Engineer: Our starting design is a 91-residue minibinder: GIVKEEEFSYVKRYSLNGDPDNVVYLLVFVLYSYMEEDGEVDVDIDEIVILFKDMKTGEEGFITDELFERYGISYDDVIADTYEKIRRRLQ

Its target is an Mss4-like protein from Debaryomycetaceae: MTIASIDNIDLSSQFIDNHKSIVLRCPFQNCRTRIIPYSNKLQFVEIKNAPNCVEISRYSSESDSTPATPQLPANSKEFYQVNDVWDFDNIGVSRPSKELLQREPIVAANDEHIEIERLLICSECEKGPLGFAGILKGAEKEHTNLQYFLGRDSVLYDY

How do they fit together?

Analyst: The binder's first strand pairs, backbone to backbone, with target Asp89, Ile91 and Val93. Its second and third strands cover target Trp86, and its second helix meets the target loop from Ser123 to Glu126. These structures and all binding changes are computed predictions, not observations.

Engineer: Binder Lys53, on the third strand, rests against target Trp86. With K53W, would binding get stronger?

Analyst: No, it is predicted to weaken greatly. Tryptophan still touches target Trp86 but finds no new partner. Its bulk may fit poorly, though the contacts don't explain the loss.

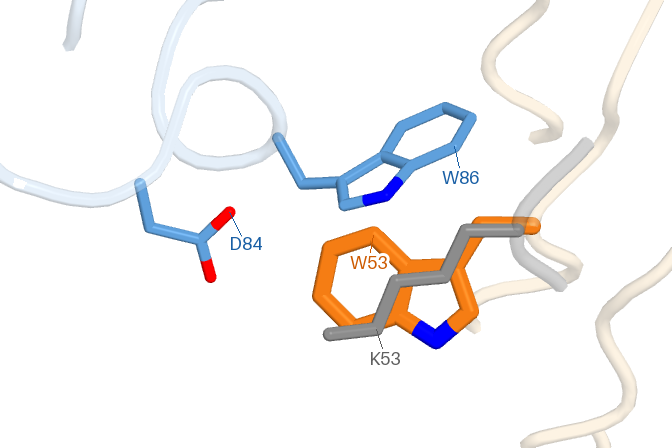
K53W beside target Asp84 and Trp86, with the old side chain gray, the new one orange and target residues blue. Here and below, any dashes link polar atoms that lie close in one sampled model; the discussion ignores those that don't recur across predictions.

Engineer: Binder Phe29, on the second strand, lies against target His143. Does F29W sacrifice binding strength?

Analyst: Yes, much of the predicted strength is lost. The same contact remains, so I can only infer that the site suits the smaller ring.

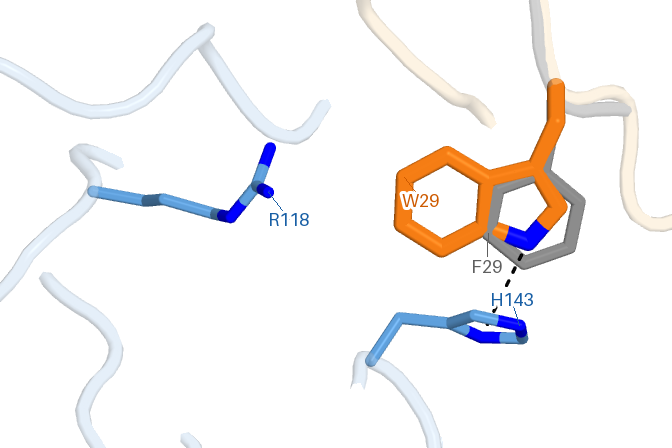
F29W with target Arg118 and His143.

Engineer: Binder Glu6, on the first strand, forms a salt bridge with target Arg95. In the second helix, Arg88 touches target Glu126 and hydrogen-bonds to the backbone of Glu124. Suppose E6D and R88M were present. Would this be a poorer binder?

Analyst: No, a better one by prediction, and it becomes the working design. Aspartate keeps the bridge, while methionine trades the hydrogen bond for packing against target Cys125 as well as Glu126. Binder Glu7 loses its bridge to target Arg118. The added packing may help, but this mutant cannot separate the mutations.

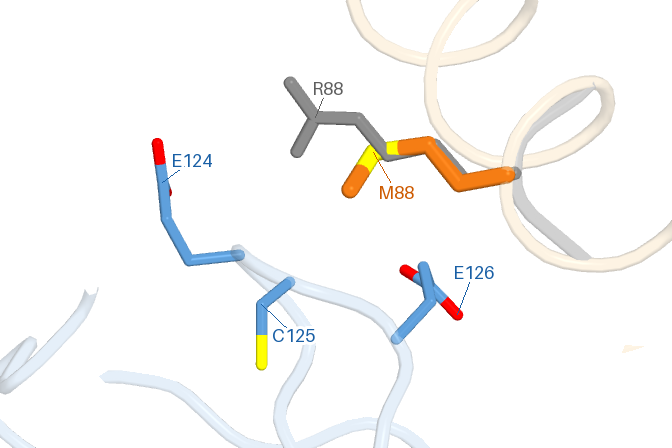
R88M with target Glu124, Cys125 and Glu126.

Engineer: Binder Ser9, on the first strand, pairs with the backbone of target Val93. What verdict would you give S9D?

Analyst: Unfavourable; predicted binding falls sharply. Yet aspartate keeps the pairing, touches Val93 and bridges to target Arg118, while binder Lys85 gains a bridge to target Glu126. Perhaps stripping water from the carboxylate costs more than these repay.

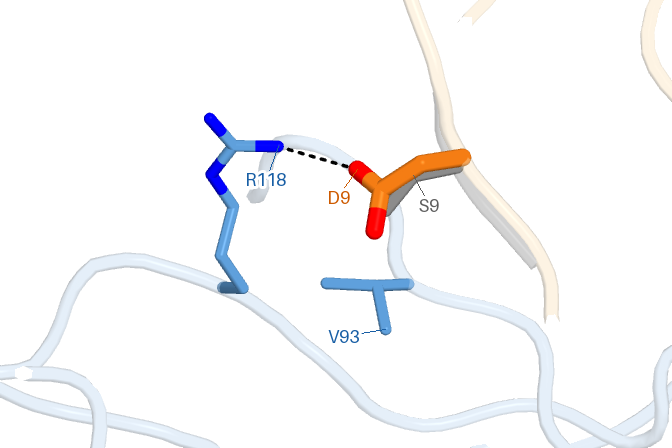
S9D with target Val93 and Arg118.

Engineer: Binder Tyr10 grazes target Ile91, Gly92 and Ser123. On the second strand, Tyr25 contacts target Trp86, Phe88 and Asp89, hydrogen-bonding to the last. Would Y10E with Y25M strengthen binding?

Analyst: No, it is expected to weaken greatly. Glutamate sits near the like charge of target Glu126, and methionine loses the hydrogen bond and the Phe88 contact. Either could be responsible.

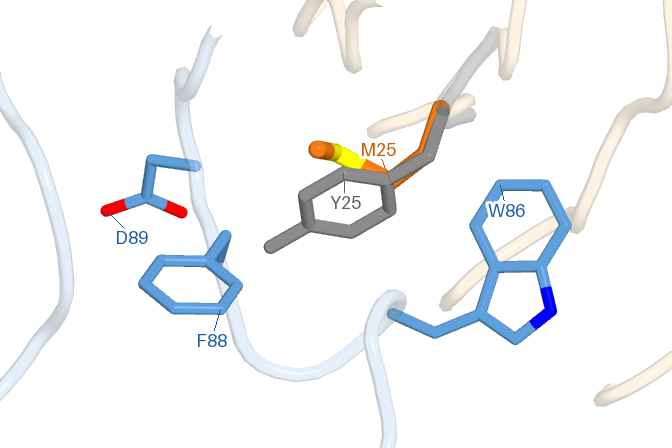
Y25M with target Trp86, Phe88 and Asp89.

Engineer: Binder Val11, on the first strand, pairs with and leans on target Ile91. Does V11I sacrifice strength?

Analyst: No, predicted strength is preserved. Isoleucine keeps the backbone bond and shifts its packing to target Val85 and Trp86, while binder Tyr25 loses touch with target Phe88. These changes may cancel, and the working design keeps valine.

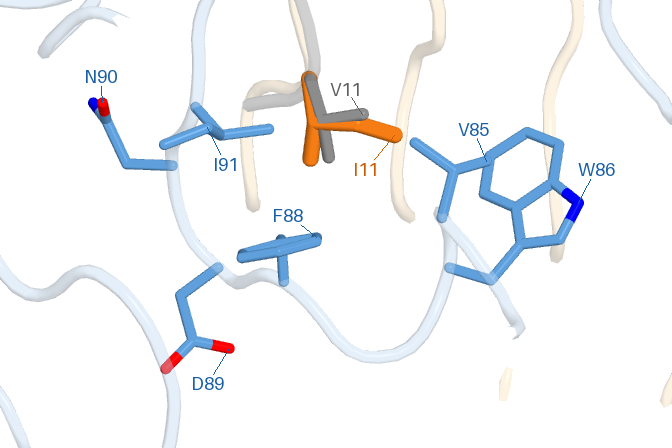
V11I with target Val85, Trp86, Phe88 and Ile91.

Engineer: Suppose S9V replaced the binder serine that pairs with target Val93. Would binding be poorer?

Analyst: Yes, far poorer in the prediction. The backbone bond survives, and binder Leu27 gains contact with target Val85. Valine usually suits strands, and the contacts leave this loss unexplained.

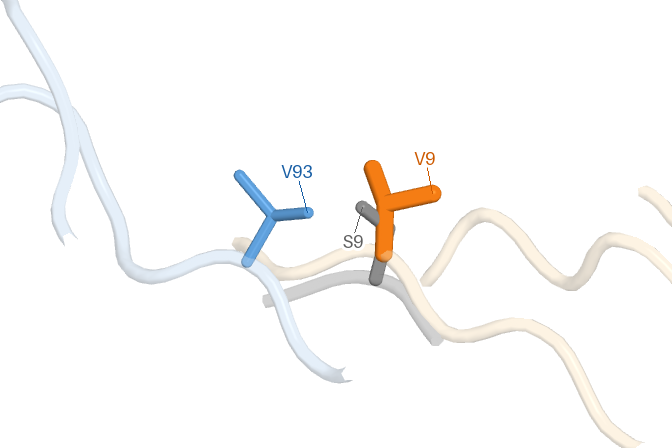
S9V with target Val93.

Engineer: Binder Leu51, on the third strand, sits against target Trp86. What is your verdict on L51E?

Analyst: Neutral; computed binding is flat, so leucine stays. Glutamate keeps that contact and hydrogen-bonds to target His143, and binder Glu7 regains its bridge to target Arg118. The gains may just offset the cost of sheltering a charge.

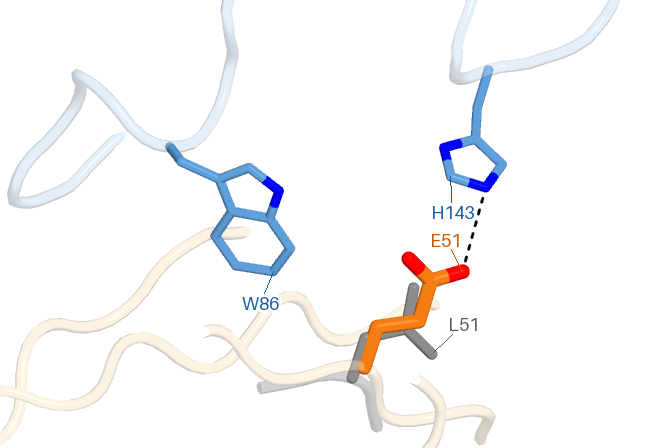
L51E with target Trp86 and His143.

Engineer: Take that leucine on target Trp86 again, and binder Tyr10, which skims target Ile91, Gly92 and Ser123. Would Y10Q with L51F make binding stronger?

Analyst: No, it is predicted to be far weaker. Neither new side chain can be placed reliably, so I cannot give a structural reason or blame either mutation alone.

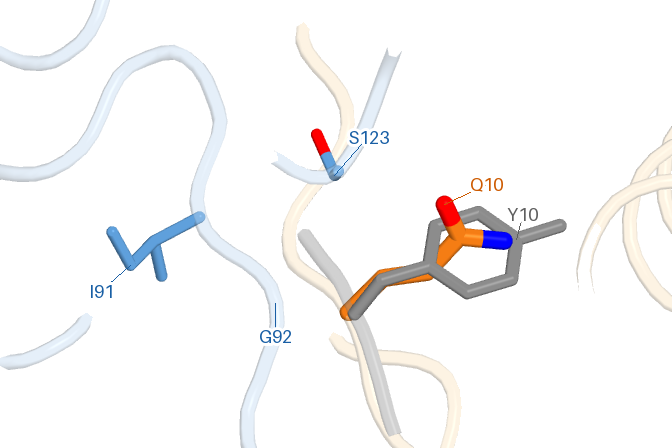
Y10Q with target Ile91, Gly92 and Ser123.

Engineer: Binder Asp6 bridges to target Arg95, and binder Lys53 touches target Trp86. Do D6L and K53R together sacrifice strength?

Analyst: No, modelled strength holds, though neither is carried forward. Leucine touches Arg95 without a bridge, while arginine keeps the Trp86 contact and bridges to target Asp84. Binder Glu7 regains its bridge to target Arg118, but binder Tyr25 and Arg89 lose packing against target Phe88 and Glu126, respectively. Gains and losses plausibly balance.

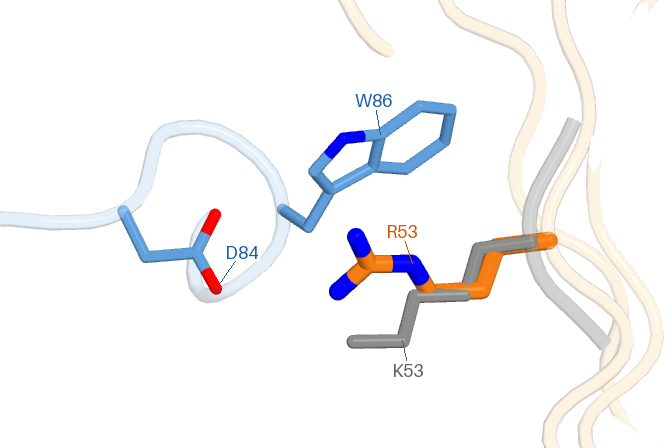
K53R with target Asp84 and Trp86.

Engineer: Binder Ser9 offers only its backbone bond to target Val93. Suppose S9Y were present. Would this be a poorer binder?

Analyst: No, a better one is predicted, and this mutant becomes the working design. Tyrosine keeps the pairing, lies against target Val93, Arg118 and Leu146, and hydrogen-bonds to target Tyr148. Its long, uncharged side chain seems to reach a patch that serine, aspartate and valine cannot span.

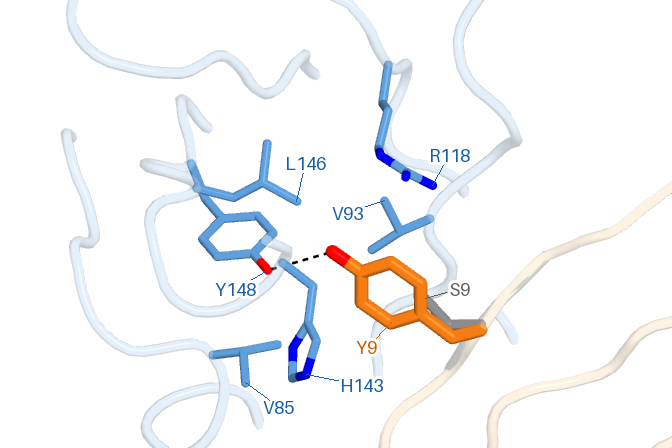
S9Y with target Val93, Arg118, Leu146 and Tyr148.

Engineer: Binder Tyr25 now touches target Trp86 and Phe88 and hydrogen-bonds to Asp89. What verdict would you give Y25K?

Analyst: Favourable; predicted binding rises, and lysine joins the working design. It keeps the packing, hydrogen-bonds to the backbone of target Trp86, Asp87 and Phe88, and bridges to Asp89. This cluster of oxygens probably suits a positive tip, which tyrosine and methionine lack.

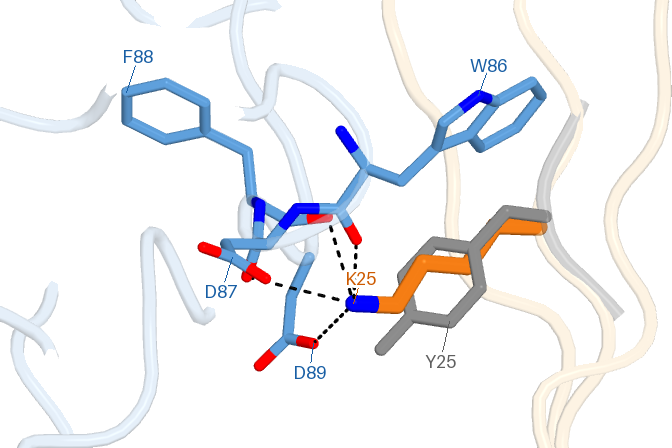
Y25K with target Trp86, Asp87, Phe88 and Asp89.

Engineer: Binder Phe52, on the third strand, only brushes target Trp86. Would F52R strengthen binding?

Analyst: No, predicted binding stays about the same, and phenylalanine remains. Binder Glu60 gains a hydrogen bond to target Trp86, but arginine itself hardly reaches the target, which may be why little changes.

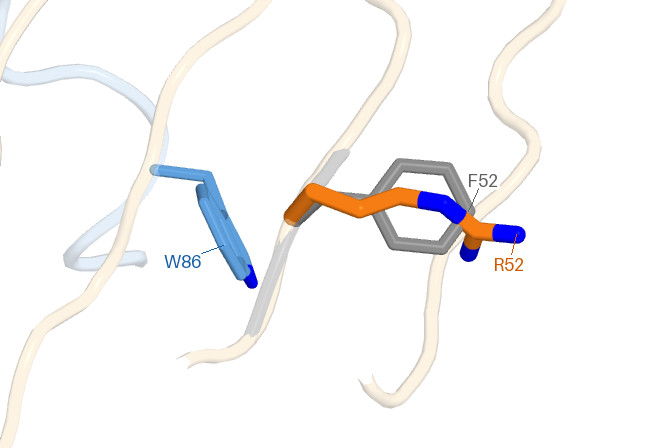
F52R with target Trp86.

Engineer: Binder Asp6 touches and bridges to target Arg95. Does reverting it with D6E sacrifice strength?

Analyst: No, computed strength is preserved, and aspartate stays. Glutamate makes the same contacts, so either acid seems to serve. That suggests R88M drove the earlier paired gain, although the surrounding design has since changed.

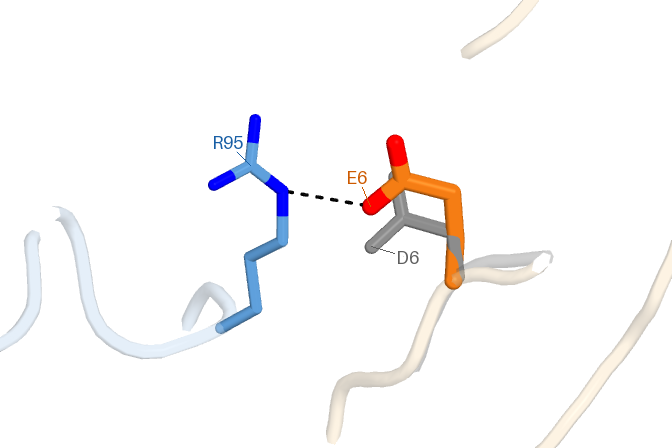
D6E with target Arg95.

Engineer: Binder Phe52 skims target Trp86, and binder Met88 rests on target Cys125 and Glu126. Suppose F52Y and M88K were present. Would binding be poorer?

Analyst: No, it is expected to be about as good, and the working design is unchanged. Tyrosine remains peripheral, while lysine keeps both loop contacts and hydrogen-bonds to the backbone of target Glu124. Its flexible carbon chain may stand in for methionine.

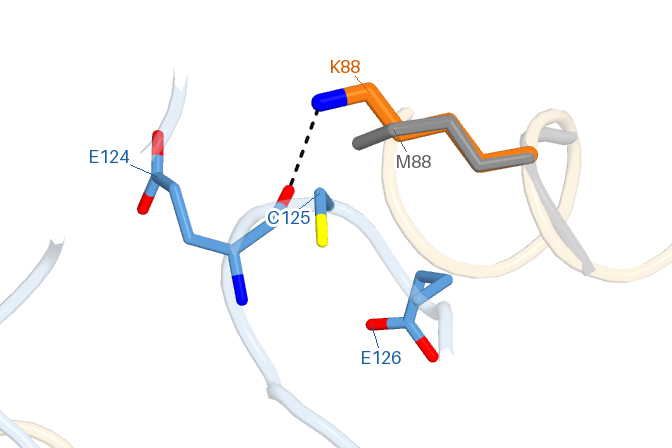
M88K with target Glu124, Cys125 and Glu126.

Engineer: Which design is best overall?

Analyst: The one carrying E6D, S9Y, Y25K and R88M. It is predicted to bind far better than the start, with a confidently modelled interface: GIVKEDEFYYVKRYSLNGDPDNVVKLLVFVLYSYMEEDGEVDVDIDEIVILFKDMKTGEEGFITDELFERYGISYDDVIADTYEKIRMRLQ

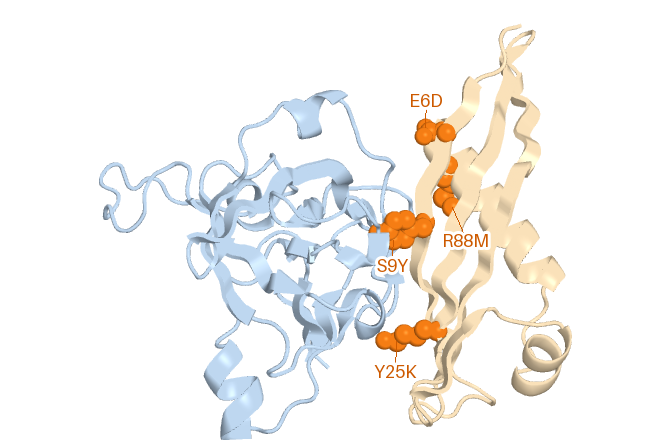
The final complex, with the target pale blue, the binder pale orange and side chains that differ from the start as orange spheres.

Engineer: What does this target want from a binder?

Analyst: The predictions favor backbone pairing through binder positions 9, 11 and 13, with tyrosine at 9 reaching target Tyr148 and valine or isoleucine at 11. They favor lysine at binder position 25, which joins Arg13 in bridging to target Asp89. Binder Leu27, Leu51 and Lys53 cover target Trp86, and an acid at binder position 6 meets target Arg95. On the binder's helix, a flexible chain such as methionine at 88 lies against target Cys125, while Lys85 and Arg89 flank target Glu126.

In the binder, the predictions argue against tryptophan at 29 or 53 and aspartate or valine at 9. Replacing Tyr10 deserves caution, though both such mutants carry a second mutation. An extra salt bridge or hydrogen bond does not by itself ensure better predicted binding.